Substitutions in a minibinder against replication factor A protein 3

The target is replication factor A protein 3 from Sistotremastrum, or possibly one domain of it.

Target sequence: MAQIEDVRINGKMMGEYVGKIARMVGKVNRVVDRSAVFTTSDGMTISVTLLPDAKITDTIVEFVGQVVNDTTLKMLAVYNMGDDEDLLSVVDQTVELIHKPQFSNMFY

Starting binder sequence: MKLFEKFKGDPDLKKEFYEVFYELVDKIKKRAKDDDDDDDDVDELIEILEKLFEIAFKIKSPEKAERILDYLEDLFERFLQ

Modelled complex:
């Protein structure tokens, strides 16, 4: 089942998507209790409020969640994407590009 | 749509994988030509999608490679409808 209502974003875009569901790829720096300290694809540090059953096994993950504010994401799902940090820059280039006006109605 | 699923467990299918990938690239280019110009952003998009593809191919774990290929497939599906 496709979840086409969610949009791929990076850290600097979060303020524009408060209240909406977004997908964010980044690096999990540490998990403290119910929160993850997360570096977004564009290098911003945010907090992700985790579900109790979150299974984070890799350094690089994609979170699907509701944007609470410009520094906080409330998790709905997490997908482990390996440990290769080079993925972050490629993902960020993708996110920046798909948000350009010429593509804005094609990817979200 | 599961364009790339058949390739995840077989590293010898790399050539076949690129054939599917470049067919999808050709569709993106044809759709973009309706704007009457070569667009550096379209070329940049294609280059970035190819980089994602190469990263997926280097990953030894089928499950982790699947996640990157699913990311790439979702991008193609949204673009092509």
């Amino acid at each position: 089942m496709a979840q086409i209502e969610d949009v791929r974003i990076n850290g600097k875009m979060m303020g524009e998507y408060v209240g909406k569901i977004a997908r964010m790829v980044g690096k999990v720096n540490r998990v403290v209790d119910r929160s993850a300290v997360f570096t977004t694809s564009d290098g911003m540090t945010i907090s992700v409020t985790l579900l109790p059953d979150a299974k984070i096994t890799d350094t690089i993950v994609e979170f699907v969640g509701q944007v609470v504010n410009d520094t906080t994401l409330k998790m709905l799902a997490v997908y482990n994407m390996g440990d290769d940090e080079d993925l972050l820059s490629v993902v960020d280039q993708t996110v920046e590009l798909i948000h350009k006006p010429q593509f804005s109605n094609m990817f979200y | 749509m599961k364009l790339f699923e058949k390739f995840k467990g077989d590293p010898d299918l790399k050539k076949e994988f690129y054939e599917v990938f470049y067919e999808l690239v050709d569709k993106i280019k044809k759709r973009a030509k309706d704007d009457d110009d070569d667009d550096d952003d379209v070329d940049e998009l294609i280059e970035i999608l190819e980089k994602l593809f190469e990263i997926a191919f280097k990953i030894k774990s089928p499950e982790k490679a699947e996640r990157i290929l699913d990311y790439l497939e979702d991008l193609f599906e949204r673009f092509l409808q």

All structures and effects described here are computational predictions, and none was measured experimentally.

The first mutant is Asp41Glu, made in the starting design, which serves as the initial reference. Asp41, in the binder's second helix, touches target Phe103, forms a salt bridge with Lys100 and hydrogen-bonds to Gln102. The substitution is predicted to spare affinity, and the reference stands. Glutamate loses Phe103 but keeps both polar interactions, so either acid appears adequate.

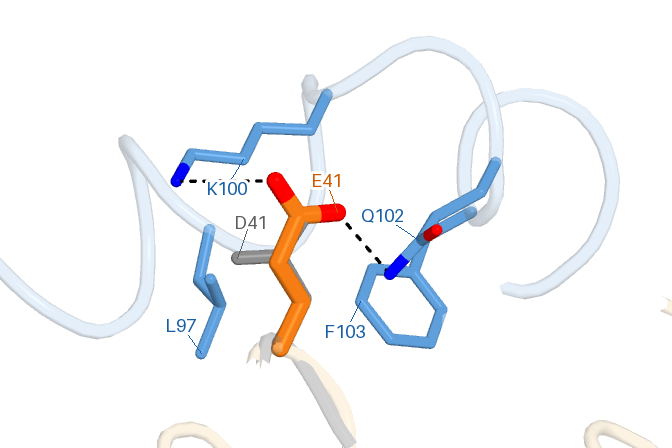
Asp41Glu beside target Leu97, Lys100, Gln102 and Phe103, with the old side chain gray, the new one orange and target residues blue. The close-ups each come from a single predicted structure, whose polar contacts are dashed; the text follows the consensus of the predictions, so the two can differ.

Tyr71Asp replaces a ring in the third helix that rests against target Arg8, Val25, Met81 and Val91. The model indicates a much weaker interface, and the mutant is discarded. No reliable bound arrangement emerges. A short, charged side chain probably cannot cover this largely nonpolar patch, even with an arginine nearby.

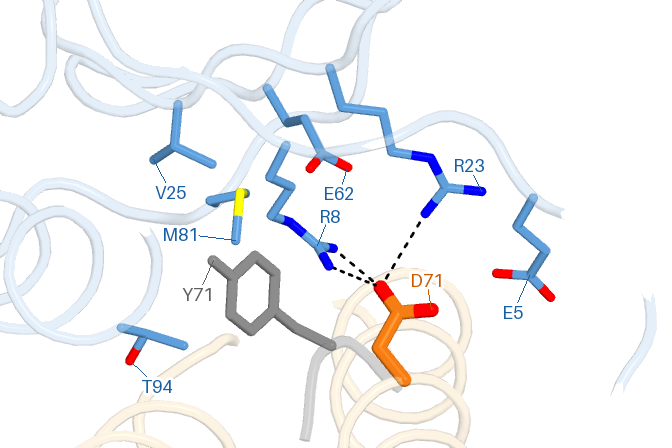
Tyr71Asp with target Arg8, Val25, Glu62 and Met81.

Arg67Asn changes a third-helix residue that only grazes target Tyr79, Asn80 and Met81. When it is introduced, predicted binding improves, and the mutant becomes the reference. Asn67 hydrogen-bonds to the backbone of target Asn80, while binder Ile68 gains Met81 and Lys64 loses Gly82. The short amide seems better matched to this strand than the long, flexible arginine.

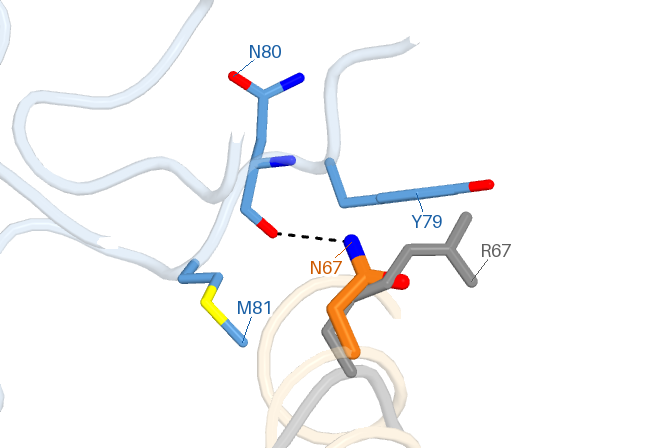
Arg67Asn with target Tyr79, Asn80 and Met81.

Leu45Met/Lys64Tyr alters two helices at once. Leu45, in the second, contacts target Leu97 and Phe103, and Lys64, in the third, forms a salt bridge with target Asp58. The pair leaves the binder's modelled hold far looser and is dropped. The complex cannot be placed with confidence, and this mutant alone cannot show which substitution is responsible.

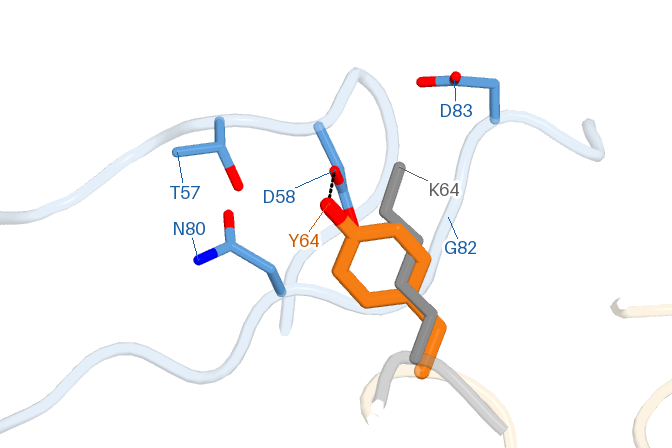
Lys64Tyr, from the double mutant, with target Asp58, Asn80 and Gly82.

Leu45Phe/Lys64Ser replaces the same leucine, against target Leu97 and Phe103, and the same lysine, paired with Asp58. The computed consequence for complex formation is a gain, and both substitutions enter the reference. Phe45 lies against target Leu97 and Phe107, while Ser64 hydrogen-bonds to Asp58 and touches Met81. Nearby contacts shift, with binder Tyr71 gaining target Thr94 and losing Glu62. Fuller hydrophobic packing and a closer approach at position 64 are both plausible causes, and they cannot be separated here.

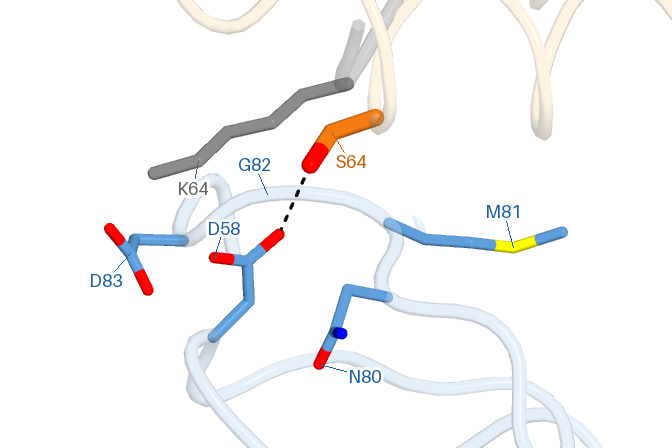
Lys64Ser, from the double mutant, with target Asp58, Asn80, Met81 and Gly82.

Tyr71Trp enlarges the ring that now covers target Arg8, Val25, Met81, Val91 and Thr94. Predicted affinity is about the same, so tyrosine stays. Tryptophan retains these contacts and adds a hydrogen bond to target Glu62, while binder Arg78 lies closer to the like-charged target Arg8. The site evidently has room for a larger aromatic group without rewarding it.

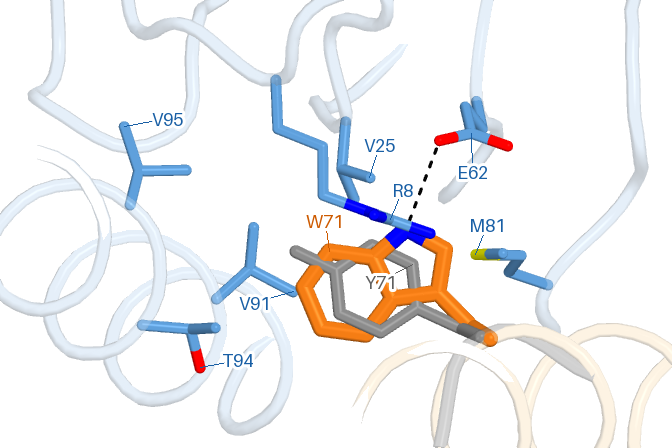
Tyr71Trp with target Arg8, Val25, Glu62, Met81, Val91 and Thr94.

Leu52Lys places a charge in the second helix, where leucine meets target Val90. In the model the interface weakens sharply, and the reference is retained. Lysine still reaches Val90, but binder Asp41 and Phe79 lose target Phe103, and Glu44 loses Leu97. Burying a charge against a nonpolar surface probably disturbs the seating of the binder well beyond the substituted position.

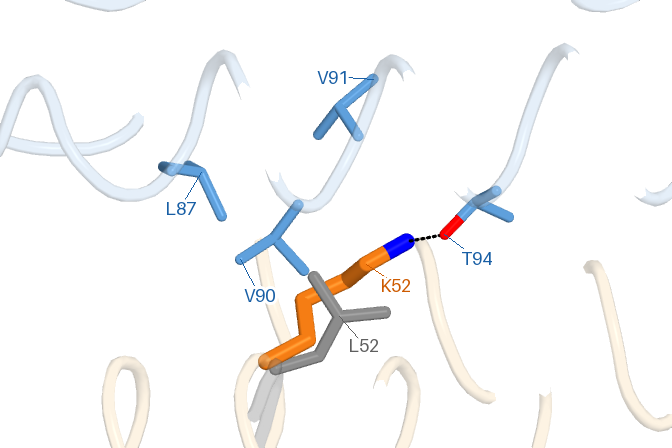
Leu52Lys with target Leu87, Val90, Val91 and Thr94.

Ser64Gln lengthens the side chain that hydrogen-bonds to target Asp58 and touches Met81. With glutamine in place, computed binding is greatly weakened, and serine is kept. Gln64 preserves both interactions and also reaches Gly82, while binder Arg78 gains a salt bridge with target Asp6 and Tyr71 loses Thr94. These contacts do not explain so large a loss, although the added bulk may displace the third helix.

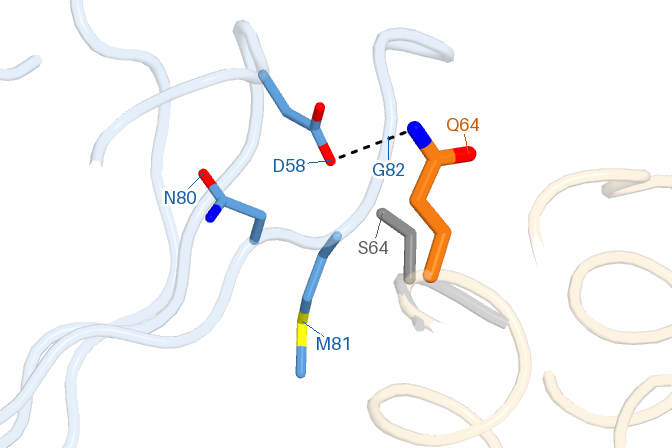
Ser64Gln with target Asp58, Asn80, Met81 and Gly82.

Ser64Thr adds just a methyl group to the same serine, beside target Asp58 and Met81. The predicted grip is looser than that of the reference, and the mutant is set aside. Threonine makes the same contacts, but binder Tyr71 again loses target Thr94. The loss, milder than with glutamine, suggests that space is limited, though the branched side chain may also suit the helix less well.

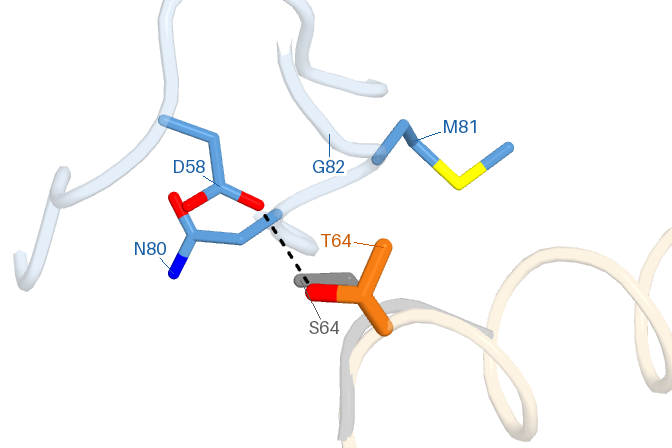
Ser64Thr with target Asp58, Asn80, Met81 and Gly82.

Ser64Tyr puts an aromatic ring in place of the serine bonded to target Asp58. The result is a large computed loss in complex formation, and Ser64 remains. Tyrosine gives up Asp58 and Met81 and meets only Gly82, while binder Tyr71 and Leu75 lose target Thr94 and Phe107, respectively. Every larger replacement for serine fares worse, consistent with a preference for a small residue. Tyrosine could therefore account for the earlier result with Leu45Met/Lys64Tyr, leaving the effect of methionine unknown.

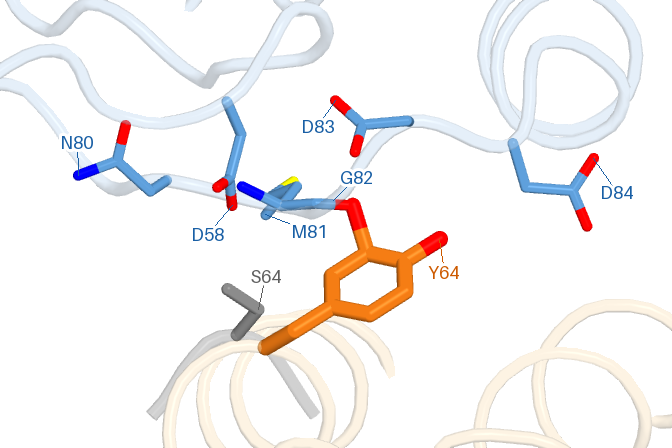
Ser64Tyr with target Asp58, Asn80, Met81, Gly82 and Asp84.

Ile48Leu moves the branch point of a second-helix side chain that contacts target Gln93, Thr94 and Leu97. The substitution is expected to boost affinity and is carried forward. Leucine keeps Gln93 and Thr94 and exchanges Leu97 for Val90. Its shape may fit the target helix better, and leucine generally favors helical structure. Binder Tyr71 loses target Thr94 here too, so that loss alone is unlikely to explain the results at position 64.

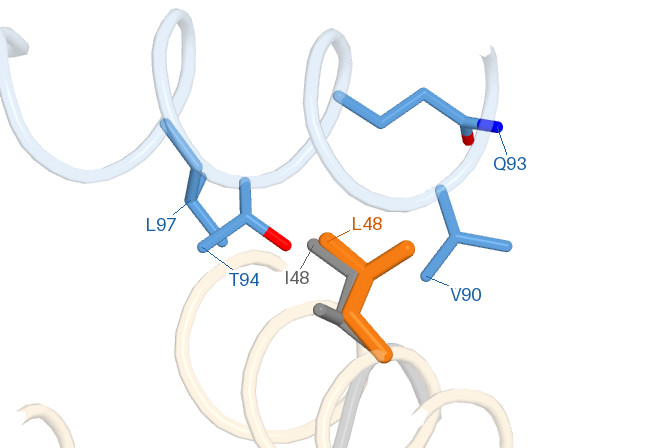
Ile48Leu with target Val90, Gln93, Thr94 and Leu97.

Phe45Glu exchanges the ring lying against target Leu97 and Phe107 for an acid. The modelled interface is severely weakened, and phenylalanine is retained. Glutamate touches only Leu97, binder Asp41 and Glu44 both lose that residue, and the salt bridge from Asp41 to target Lys100 disappears. A hydrophobic side chain at position 45 appears to anchor this end of the helix.

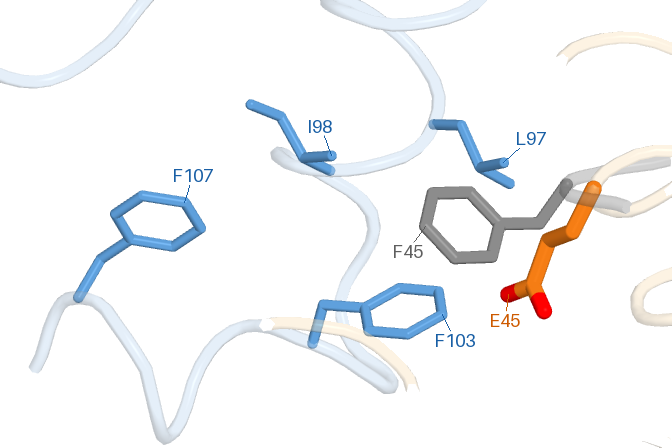
Phe45Glu with target Leu97, Ile98, Phe103 and Phe107.

Arg31Lys/Tyr71Phe combines two conservative substitutions. Arg31, in the first helix, scarcely reaches target Met106, whereas Tyr71 covers Arg8, Val25, Met81 and Val91. With both introduced, predicted binding is essentially unchanged, and neither is adopted. Lys31 remains peripheral, and Phe71 keeps the contacts of tyrosine. Taken with the tryptophan and aspartate mutants, this suggests that the ring matters more than its hydroxyl group.

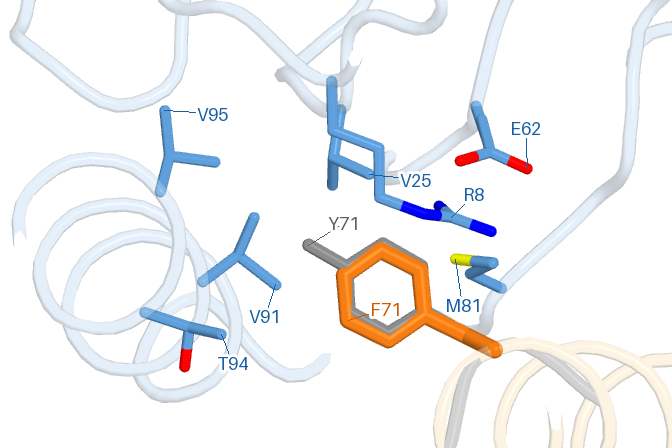
Tyr71Phe, from the double mutant, with target Arg8, Val25, Met81 and Val91.

Ile59Gln alters a binder loop residue resting on target Gly82. It leaves the computed hold much as it was, and the reference does not change. Glutamine only brushes target Met81 and Gly82. Binder Glu63 gains a hydrogen bond to target Asn80 as Ser64 loses its bond to Asp58. These changes may offset each other, or serine may matter more for its size than for its hydrogen bond.

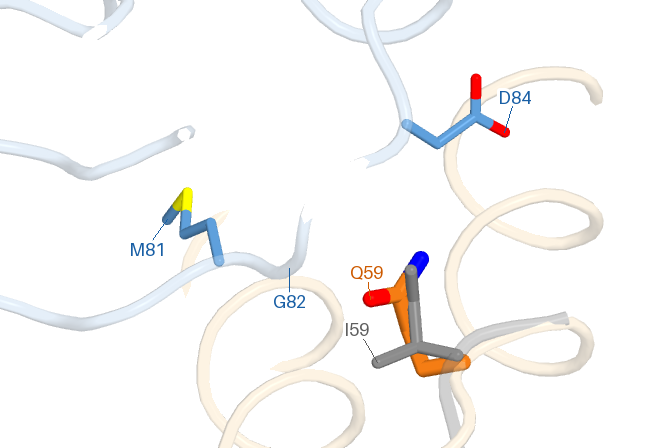
Ile59Gln with target Met81, Gly82 and Asp84.

Asp37Leu removes a charge from an acidic binder loop, at a position that hardly contacts target Gln102. The predicted effect on complex formation is a gain, and this mutant becomes the reference. Leu37 settles against Gln102, and the backbone of binder Asp38 now hydrogen-bonds to the same glutamine. Better packing, perhaps with less repulsion within the loop, may bring this segment onto the target.

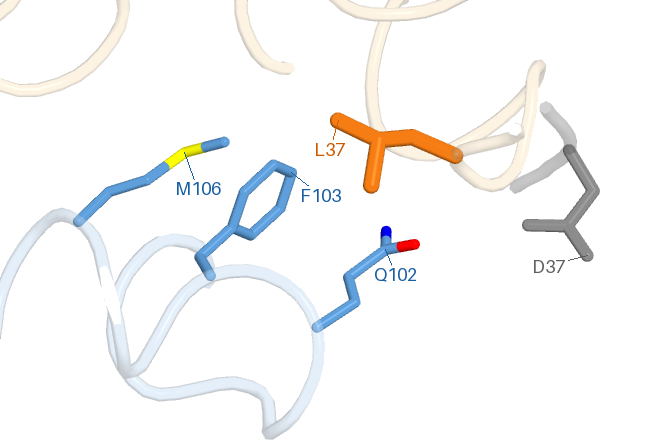
Asp37Leu with target Gln102, Phe103 and Met106, the previous binder being superimposed on the new pose.

Leu48Ile restores the original residue where leucine now touches target Gln93 and Thr94. The reversion is predicted to compromise affinity, and leucine stays. Isoleucine contacts the same residues, while binder Arg78 loses its hydrogen bond to the backbone of target Asp6 and moves away from Arg23. Leucine is thus preferred in both backgrounds. Since it no longer contacts target Val90, shape or helix preference is the likelier reason.

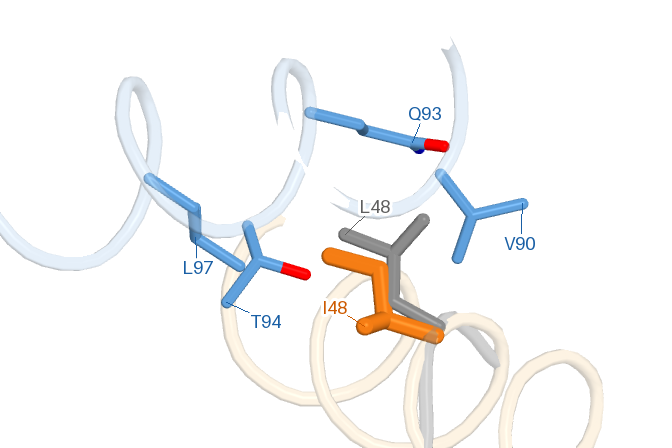
Leu48Ile with target Val90, Gln93, Thr94 and Leu97.

The best design is Asp37Leu/Leu45Phe/Ile48Leu/Lys64Ser/Arg67Asn. It is predicted to bind far better than the starting design, and its interface is modelled with confidence.

Final binder sequence: MKLFEKFKGDPDLKKEFYEVFYELVDKIKKRAKDDDLDDDDVDEFIELLEKLFEIAFKIKSPESAENILDYLEDLFERFLQ

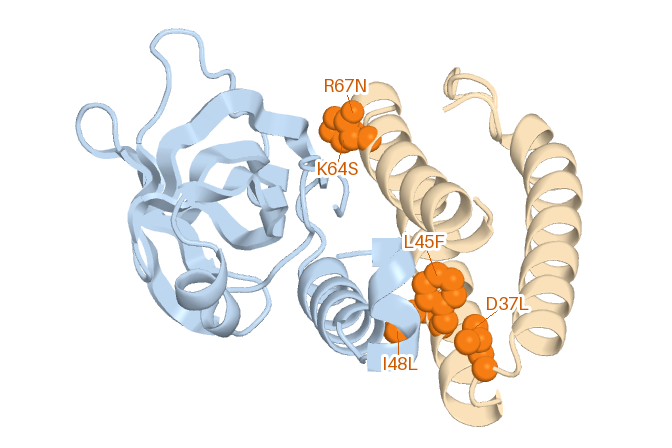
The final complex, with the target pale blue, the binder pale orange and side chains that differ from the start as orange spheres.

For this target, the predictions favor a hydrophobic core supplied by the binder's second and third helices. It comprises phenylalanine at 45 against target Leu97, Ile98 and Phe107, leucine rather than isoleucine at 48 against Gln93 and Thr94, leucine at 52 against Val90, and an aromatic ring at 71 over Val25, Met81 and Val91. Binder Ile55, Ile68, Leu75 and Phe79 extend this surface, although they are untested.

Around the core, the predictions favor serine at 64 near target Asp58, asparagine at 67 against the Asn80 backbone, and leucine at 37 beside Gln102. Either acid serves at 41 next to target Lys100, and position 59 tolerates glutamine. They disfavor the charged residues tried at 45, 52 and 71 and the larger replacements for Ser64, even those that preserve its hydrogen bond.